Mutations in a nanobody directed at a beta-hydroxyacyl-ACP dehydratase

The target is a beta-hydroxyacyl-ACP dehydratase from Chromatiaceae, with this sequence: MTQQASIKIPADHPAFTGHFPGRPILPGVVLLDEAARCIAGALSLGPEPLWEISRLKFLRPALPGDQLDLRWSTTAAGDIRFRIERAGEALAEGVLRDATP

The starting nanobody, numbered sequentially along its chain, is: QVQLQESGGGLVQAGGSLRLSCAASGRTSSTYSMGWFRQAPGTEREFVAAISSNGRITYYADSVKGRFTISIDKAKNTVYLQMNSLKPEDTAVYYCAAFADGFSRDSAKYWGQGTQVTVSS

Structure prediction before any mutation:
Amino acid sequence: MTQQASIKIPADHPAFTGHFPGRPILPGVVLLDEAARCIAGALSLGPEPLWEISRLKFLRPALPGDQLDLRWSTTAAGDIRFRIERAGEALAEGVLRDATP
Amino acid sequence: QVQLQESGGGLVQAGGSLRLSCAASGRTSSTYSMGWFRQAPGTEREFVAAISSNGRITYYADSVKGRFTISIDKAKNTVYLQMNSLKPEDTAVYYCAAFADGFSRDSAKYWGQGTQVTVSS
């Protein structure tokens, strides 16, 4: 079953500081962390799961003020396939696995 | 400026284990995601493993999944690579990297000097 959520990237997100002067972009790992938190909340996983990533692509950077669409589905093996888009264009996609001990 | 210093390399027999360390220092060093690449003679430097700065996201090359574990000690600003079940194919110079963005070789902003790992049959 495919699930979805919206992610708003605040224009004043702290991760833009120094990254980069005159050209703010959200670090790709920060974007992953935003998506993983959203998925963890939707699935009622405990606080701060440990994630292992497979099949990761960063296609476009997220920018200040972006409104992003996050979609994900859980495989039969329990892995989570996700895709993050801005107006239909992919920013990132990959597979997460909850590796919390 | 971020400086990276690797340690823990050496000679080990196939099936053995080693633990590599990478200490990061310098202004803003704690904000970078960190990882490991390796390079064998006559090959390109290849991705091994990476970990986010908060320690909650890990990523492994397929060739090392299940054998290698990356971790971080945030208090020491040090990243570790525990390498188990080593194979002769794992022989390489292992480089620590700090990433400006993502986990790719092209997003690595700072590199260590490398530490040799040699796995004998």
């Amino acid at each position: 079953m495919t699930q979805q959520a919206s992610i708003k990237i605040p224009a004043d997100h702290p991760a833009f500081t120094g990254h980069f002067p005159g050209r703010p972009i959200l670090p790709g790992v920060v974007l992953l962390d935003e998506a993983a938190r959203c998925i963890a909340g939707a699935l009622s996983l405990g606080p701060e799961p440990l994630w292992e990533i497979s099949r990761l692509k960063f296609l476009r950077p997220a920018l200040p003020g972006d409104q992003l669409d996050l979609r994900w589905s859980t495989t039969a093996a329990g892995d989570i396939r996700f895709r993050i888009e801005r107006a239909g264009e992919a920013l990132a996609e990959g597979v997460l696995r909850d590796a919390t001990p | 400026q971020v400086q990276l210093q690797e340690s823990g390399g050496g000679l080990v027999q196939a099936g053995g284990s080693l633990r590599l360390s990478c200490a990061a220092s310098g202004r803003t060093s704690s904000t970078y995601s960190m990882g490991w690449f390796r390079q064998a003679p006559g090959t390109e430097r290849e991705f091994v493993a990476a970990i986010s700065s908060n320690g909650r996201i890990t990523y492994y090359a397929d060739s090392v999944k299940g054998r290698f574990t990356i971790s971080i000690d945030k208090a020491k600003n040090t990243v570790y690579l525990q390498m188990n079940s080593l194979k002769p194919e794992d022989t390489a110079v292992y480089y620590c990297a700090a990433f400006a963005d993502g986990f790719s070789r092209d997003s690595a902003k700072y590199w260590g000097q490398g530490t040799q790992v040699t796995v004998s049959s």

All structures and effects on binding described here come from computer prediction, not from experiment.

The first design changes the nanobody's serine 52 to proline and tyrosine 59 to arginine, both in CDR2. Ser52 grazes the target's Val29, while Tyr59 rests against its strand residues Ile53 and Ser54. Once these mutations are made, the predicted interaction is weakened, and no reliable binding arrangement emerges. Proline may distort the backbone, or arginine may be ill suited to a partly nonpolar surface. The starting nanobody remains the reference, the best design so far.

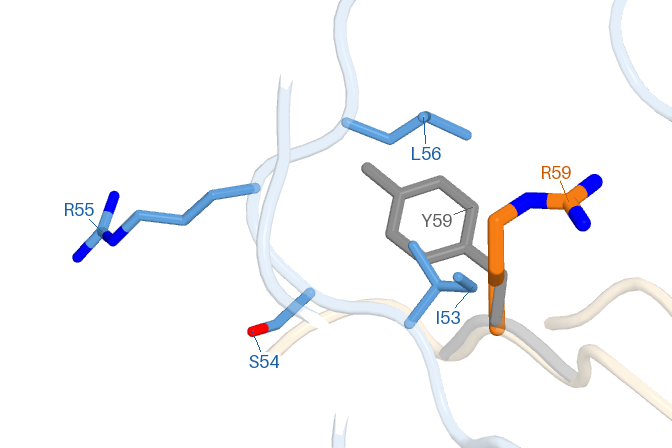
Tyrosine 59 to arginine, overlaid on the earlier pose near the target's Ile53 and Ser54, with the old side chain gray, the new one orange and target residues blue. Only one of the repeated predictions is pictured each time, with dashes for its possible hydrogen bonds; some don't hold up in repeat predictions, and the text doesn't count them.

Phenylalanine 103 to isoleucine alters a CDR3 residue that lies against the target's Val29 and Leu56. The predicted verdict is unfavorable, and the nanobody can no longer be placed with confidence. Both side chains are hydrophobic, so the reach and flat shape of the ring probably matter. Phe103 stays.

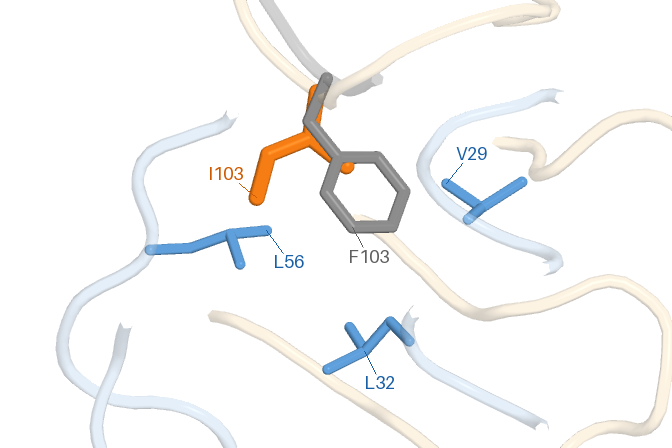
Phenylalanine 103 to isoleucine, with the target's Val29, Leu32 and Leu56.

Threonine 58 to valine falls where CDR2 pairs, backbone to backbone, with the target's Trp51 and Ile53. Thr58 also makes a further hydrogen bond to the Trp51 backbone. The computed effect is favorable. Valine gives up that extra bond but keeps the pairing and gains contact with the target's Glu52. Its branched shape suits a strand, and a methyl in place of the hydroxyl may pack better here. This design becomes the reference.

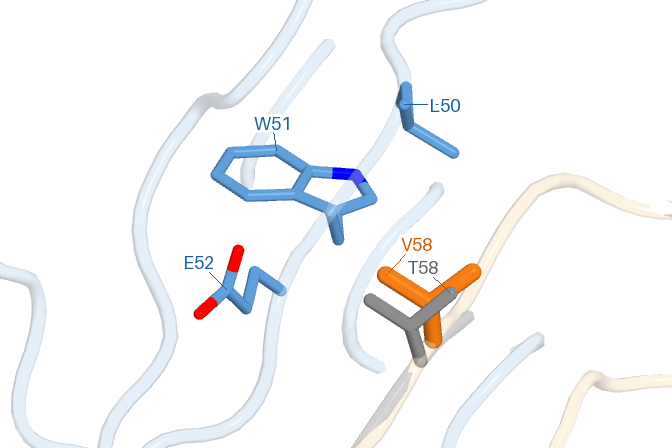
Threonine 58 to valine, with the target's Leu50, Trp51 and Glu52.

The next design combines asparagine 54 to histidine, in CDR2, with lysine 109 to asparagine, in CDR3. Asn54 brushes the target's Asp33, and Lys109 has no lasting contact. Introducing the pair lowers predicted affinity. Neither new residue adds a contact, and the backbone of the nanobody's Ala100 loses its hydrogen bond to the target's His19. The cause may be indirect, and neither mutation is kept.

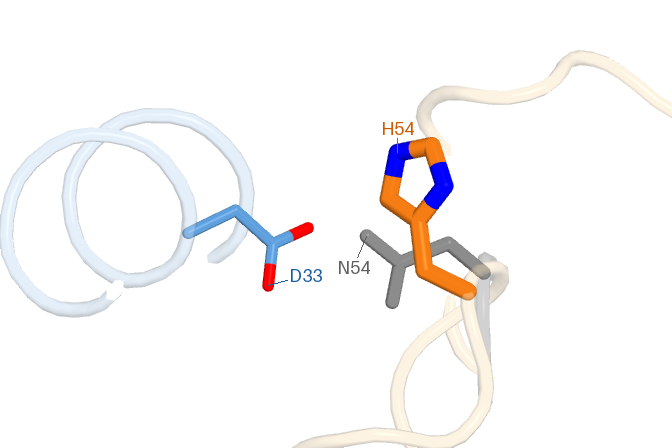
Asparagine 54 to histidine, with the target's Asp33.

Arginine 56 to histidine is tested with alanine 100 to tyrosine. Arg56, in CDR2, forms a salt bridge with the target's Glu48 and a backbone bond with its Trp51, while Ala100, in CDR3, bonds to its His19. With both mutations made, the modelled interaction is about as strong as before. His56 keeps the backbone bond, hydrogen-bonds to Glu48 and touches the target's Pro49. Tyr100 lies against the target's His19 and Pro27 and makes backbone bonds with its Gly28 and Val29. These gains may offset the lost salt bridge, but the reference stands.

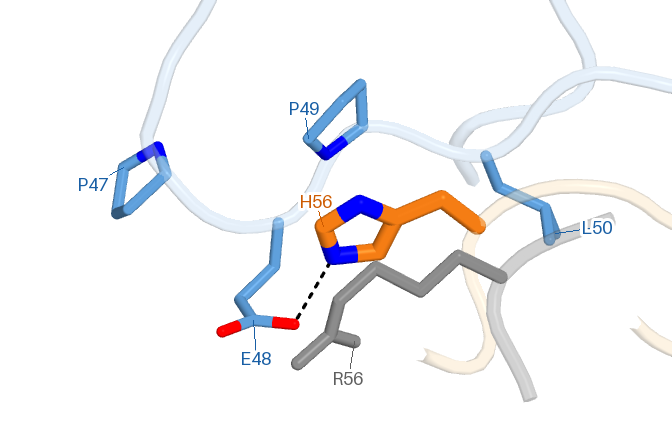
Arginine 56 to histidine, with the target's Glu48, Pro49 and Leu50.

Serine 52 to threonine and tyrosine 59 to glycine revisit the nanobody residues beside the target's Val29 and Ile53, respectively. The predicted verdict is strongly unfavorable, with no dependable pose. Glycine leaves no side chain to cover Ile53 and makes the backbone more flexible, although crowding by threonine could also contribute. Both are discarded.

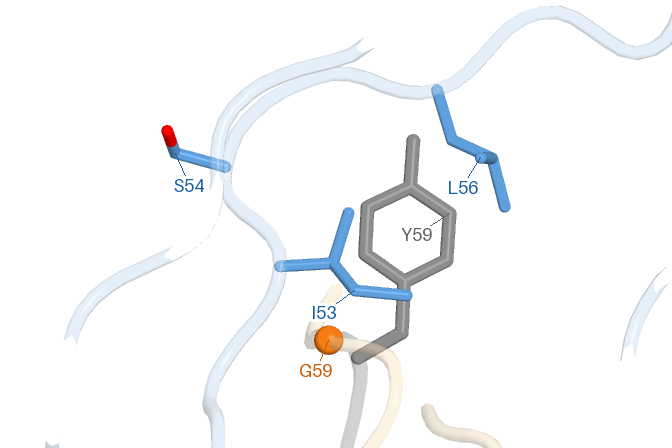
Tyrosine 59 to glycine, overlaid on the earlier pose near the target's Ile53, Ser54 and Leu56.

Isoleucine 57 to asparagine replaces a CDR2 side chain lodged between Leu32 and Asp33 of a target helix and Ile53 of the target strand. The computed effect is a large loss, and the complex no longer takes a convincing shape. A polar amide is probably costly to bury against leucine and isoleucine. Ile57 is retained.

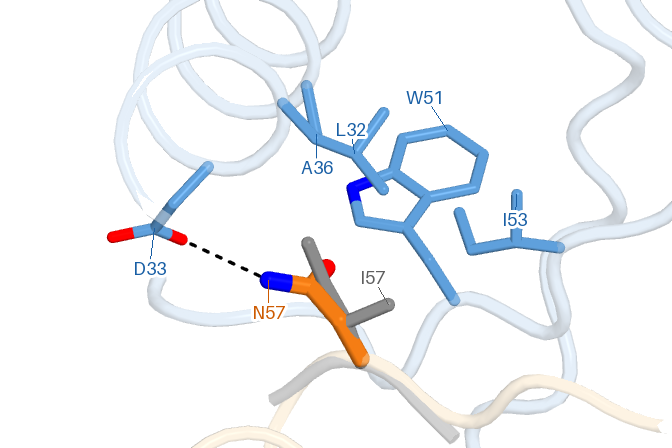
Isoleucine 57 to asparagine, with the target's Leu32, Asp33 and Ile53.

Asparagine 54 to aspartate and tyrosine 59 to threonine change the residues next to the target's Asp33 and Ile53. Introducing them leaves predicted affinity essentially unchanged. Thr59 still touches Ile53 and hydrogen-bonds to its backbone, and the nanobody's Lys65 gains a salt bridge with the target's Glu52. However, Asp54 puts a negative charge near Asp33, and the bond to the target's His19 is lost. Gains and losses may cancel, and the reference is unchanged.

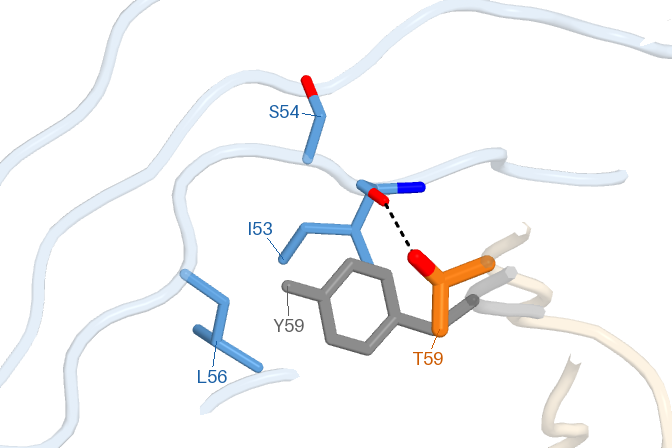
Tyrosine 59 to threonine, with the target's Ile53, Ser54 and Leu56.

Glycine 55 to tyrosine accompanies arginine 56 to isoleucine. Gly55 lies at the edge of the target's Leu50, and Arg56 pairs with its Glu48. Once both are replaced, the predicted interaction is roughly preserved. Tyr55 only skims the target, while Ile56 keeps the backbone bond and settles against the target's Asp33, Ala36 and Arg37. The nanobody's Ser52 gains a bond to Asp33, though the His19 bond disappears. New packing may substitute for the salt bridge, but neither mutation is adopted.

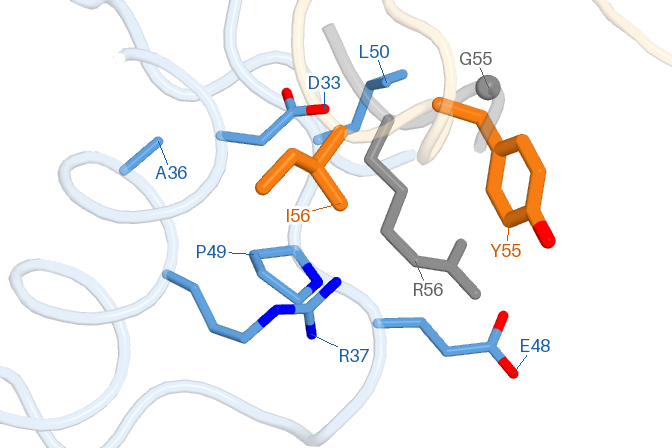
Glycine 55 to tyrosine and arginine 56 to isoleucine, with the target's Asp33, Ala36, Arg37, Glu48 and Leu50.

Arginine 56 to lysine and isoleucine 57 to valine are conservative changes to the residues that meet the target's Glu48 and its Leu32, Asp33 and Ile53. The predicted verdict is unfavorable. Lysine keeps the backbone bond but does not engage Glu48, and the shorter valine loses Asp33. The nanobody's Ser52 and Asn54 pick up Asp33, while the His19 bond is lost. Matching charge or hydrophobicity is apparently not enough, and both mutations are dropped.

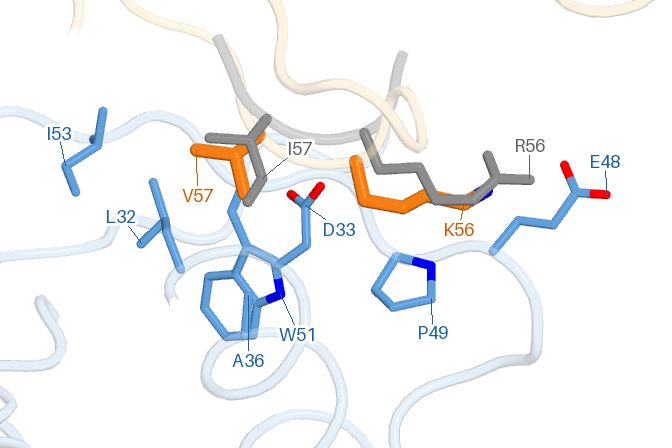
Arginine 56 to lysine and isoleucine 57 to valine, with the target's Leu32, Asp33, Glu48 and Ile53.

Tyrosine 59 to leucine is paired with alanine 100 to threonine, at residues that contact the target's Ile53 and His19, respectively. The computed effect is favorable. Leu59 still covers Ile53 and Thr100 keeps the backbone bond to His19, so the contacts do not explain the gain. Both mutations pass into the new reference.

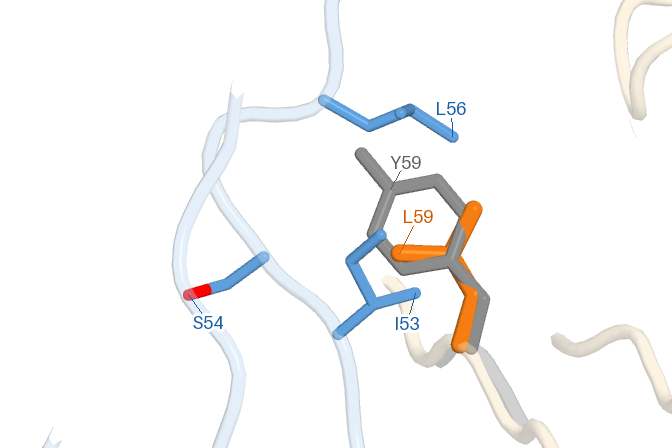
Tyrosine 59 to leucine, with the target's Ile53, Ser54 and Leu56.

Serine 33 to alanine, in CDR1, comes with arginine 105 to glutamate, in CDR3. Ser33 lightly touches the target's Val29, and Arg105 has no persistent partner on the target. Introducing the two greatly increases predicted affinity. Neither new residue makes added contact, but the nanobody's Tyr32 now rests on the target's Ala15, Pro27 and Val29. The loops may have settled so that its ring reaches this nonpolar patch, though which mutation is responsible is unknown. This design becomes the reference.

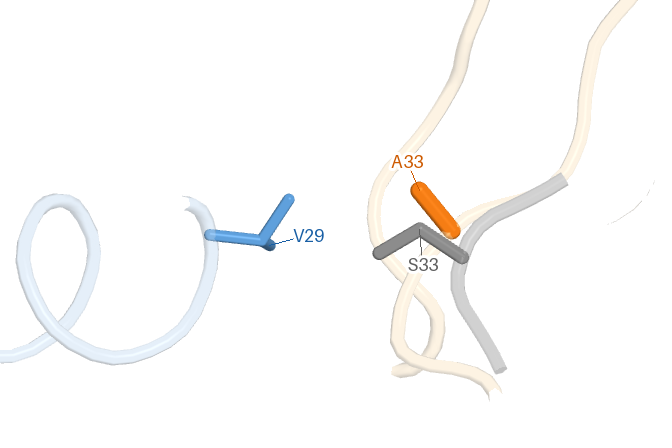
Serine 33 to alanine, with the target's Val29.

Arginine 56 to serine, on its own, replaces the side chain that packs against the target's Glu48, pairs with its charge and bonds to its backbone. Once it is made, the predicted interaction is weakened. Only the backbone bond to the target's Trp51 survives. Serine seems too small to supply the alternative contacts seen with histidine or isoleucine, and Arg56 stays.

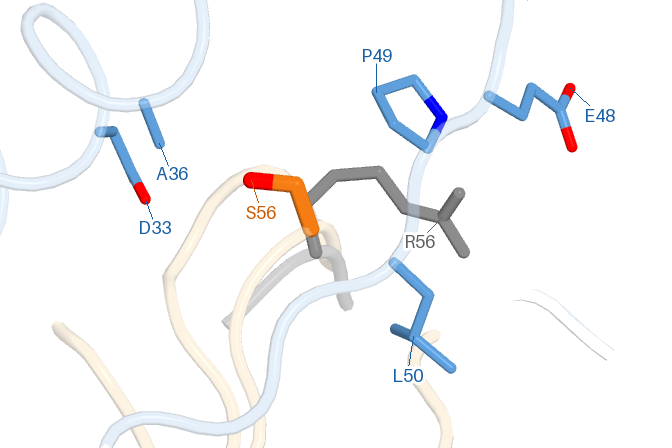
Arginine 56 to serine, with the target's Asp33, Glu48 and Pro49.

Arginine 56 to serine is next combined with leucine 59 to tyrosine, changing the partners of the target's Glu48 and Ile53. The predicted verdict is strongly unfavorable. Tyr59 still touches Ile53, but Glu48 is released, and the nanobody's Asp101 loses contact with the target's Pro27 and a backbone bond with its Gly28. The disturbance appears to spread to CDR3, and the pair is set aside.

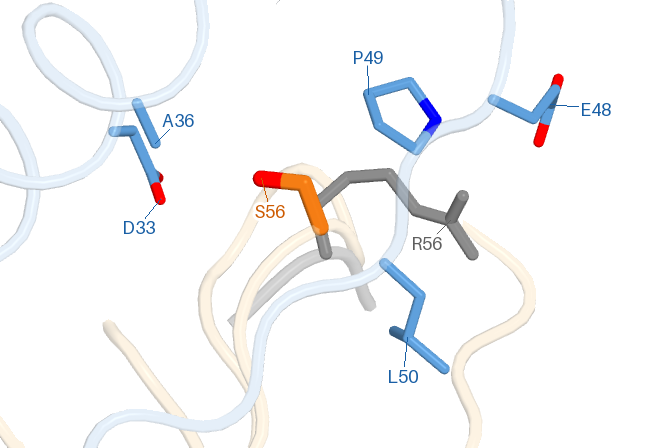
Arginine 56 to serine in the design carrying Tyr59, with the target's Asp33, Glu48 and Pro49.

Another design joins serine 29 to aspartate, at a CDR1 position without stable target contact, with arginine 56 to serine, at the partner of the target's Glu48. The computed effect is a large loss. Asp29 just reaches the target's Thr17, Glu48 is again released, and the nanobody's Tyr32 leaves its nonpolar patch. Scattered new contacts from the nanobody's Thr31, Ala33 and Ser52 apparently cannot compensate. The reference stands.

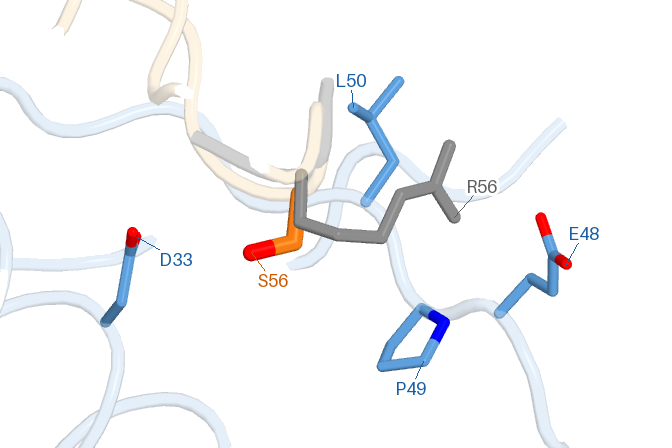
Arginine 56 to serine in the design carrying Asp29, with the target's Asp33, Glu48 and Pro49.

Leucine 59 to tyrosine, now alone, restores the original residue over the target's Ile53. Introducing it leaves predicted affinity about the same. The ring extends to the target's Ser54 and Leu56, while the nanobody's Val58 loses touch with the target's Leu50, perhaps an even trade. This cautions against crediting leucine alone for the earlier gain with Thr100. Leu59 is retained.

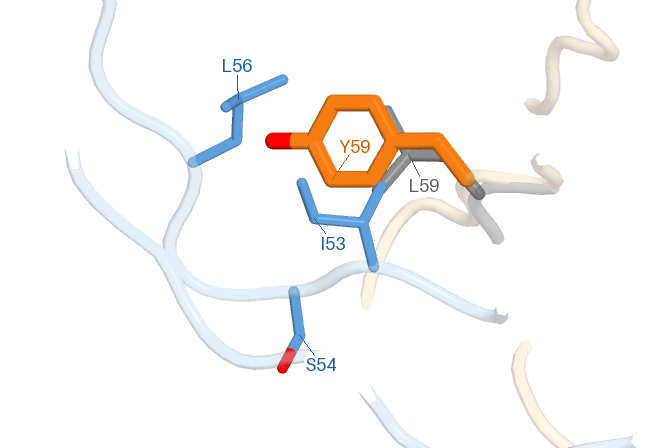
Leucine 59 to tyrosine, with the target's Ile53, Ser54 and Leu56.

Leucine 59 to phenylalanine changes the same contact with the target's Ile53. With this mutation made, the modelled interaction is weakened. Phe59 touches only Ile53, which the nanobody's Phe103 now also reaches. The ring may add bulk without tyrosine's wider contacts, but the contacts leave the cause uncertain. The reference keeps Leu59.

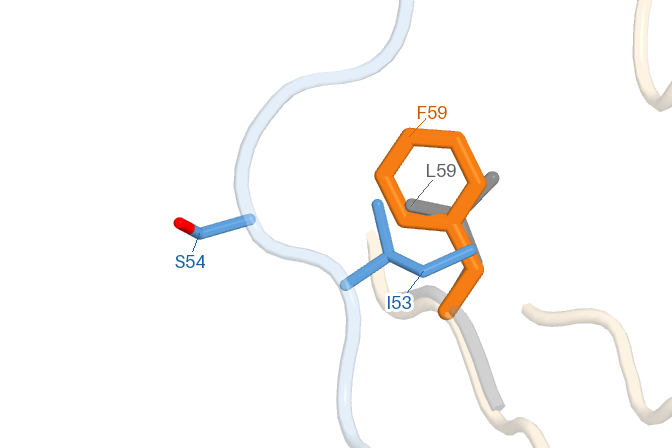
Leucine 59 to phenylalanine, with the target's Ile53 and Ser54.

The best design overall carries serine 33 to alanine, threonine 58 to valine, tyrosine 59 to leucine, alanine 100 to threonine and arginine 105 to glutamate. It is predicted to bind far better than the start, with a confidently modelled interface. Its sequence is: QVQLQESGGGLVQAGGSLRLSCAASGRTSSTYAMGWFRQAPGTEREFVAAISSNGRIVLYADSVKGRFTISIDKAKNTVYLQMNSLKPEDTAVYYCAAFTDGFSEDSAKYWGQGTQVTVSS

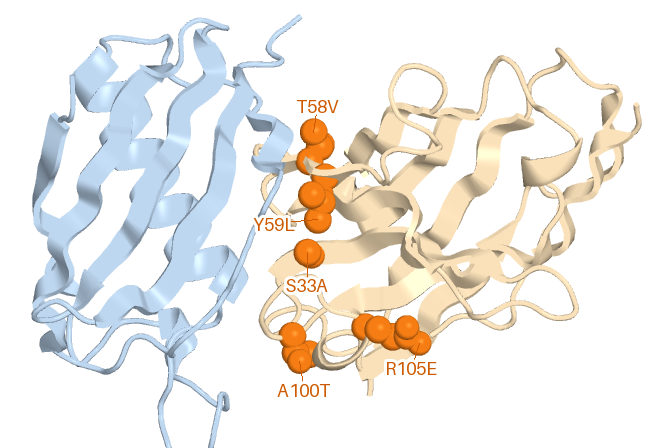
The final complex, with the target pale blue, the nanobody pale orange and side chains that differ from the start as orange spheres.

The predictions favor a binder whose CDR2 pairs with the target's strand at Trp51 and Ile53. Along this stretch of the nanobody, valine is preferred to threonine at 58, and isoleucine at 57 covers the target's Leu32 and Ile53. Position 56 needs a side chain that finds a partner, such as arginine reaching the target's Glu48. Position 59 should cover Ile53, with leucine and tyrosine serving about equally.

Around the target's Val29, the predictions favor the nanobody's aromatic Phe103 and Tyr32, the latter appearing at the interface with Ala33 and Glu105 together. Its Thr100 and Asp101 add backbone bonds to the target's His19, Gly28 and Val29. They disfavor asparagine at 57, serine at 56, phenylalanine at 59 and isoleucine at 103, as well as paired changes that put proline or threonine at 52 with arginine or glycine, respectively, at 59.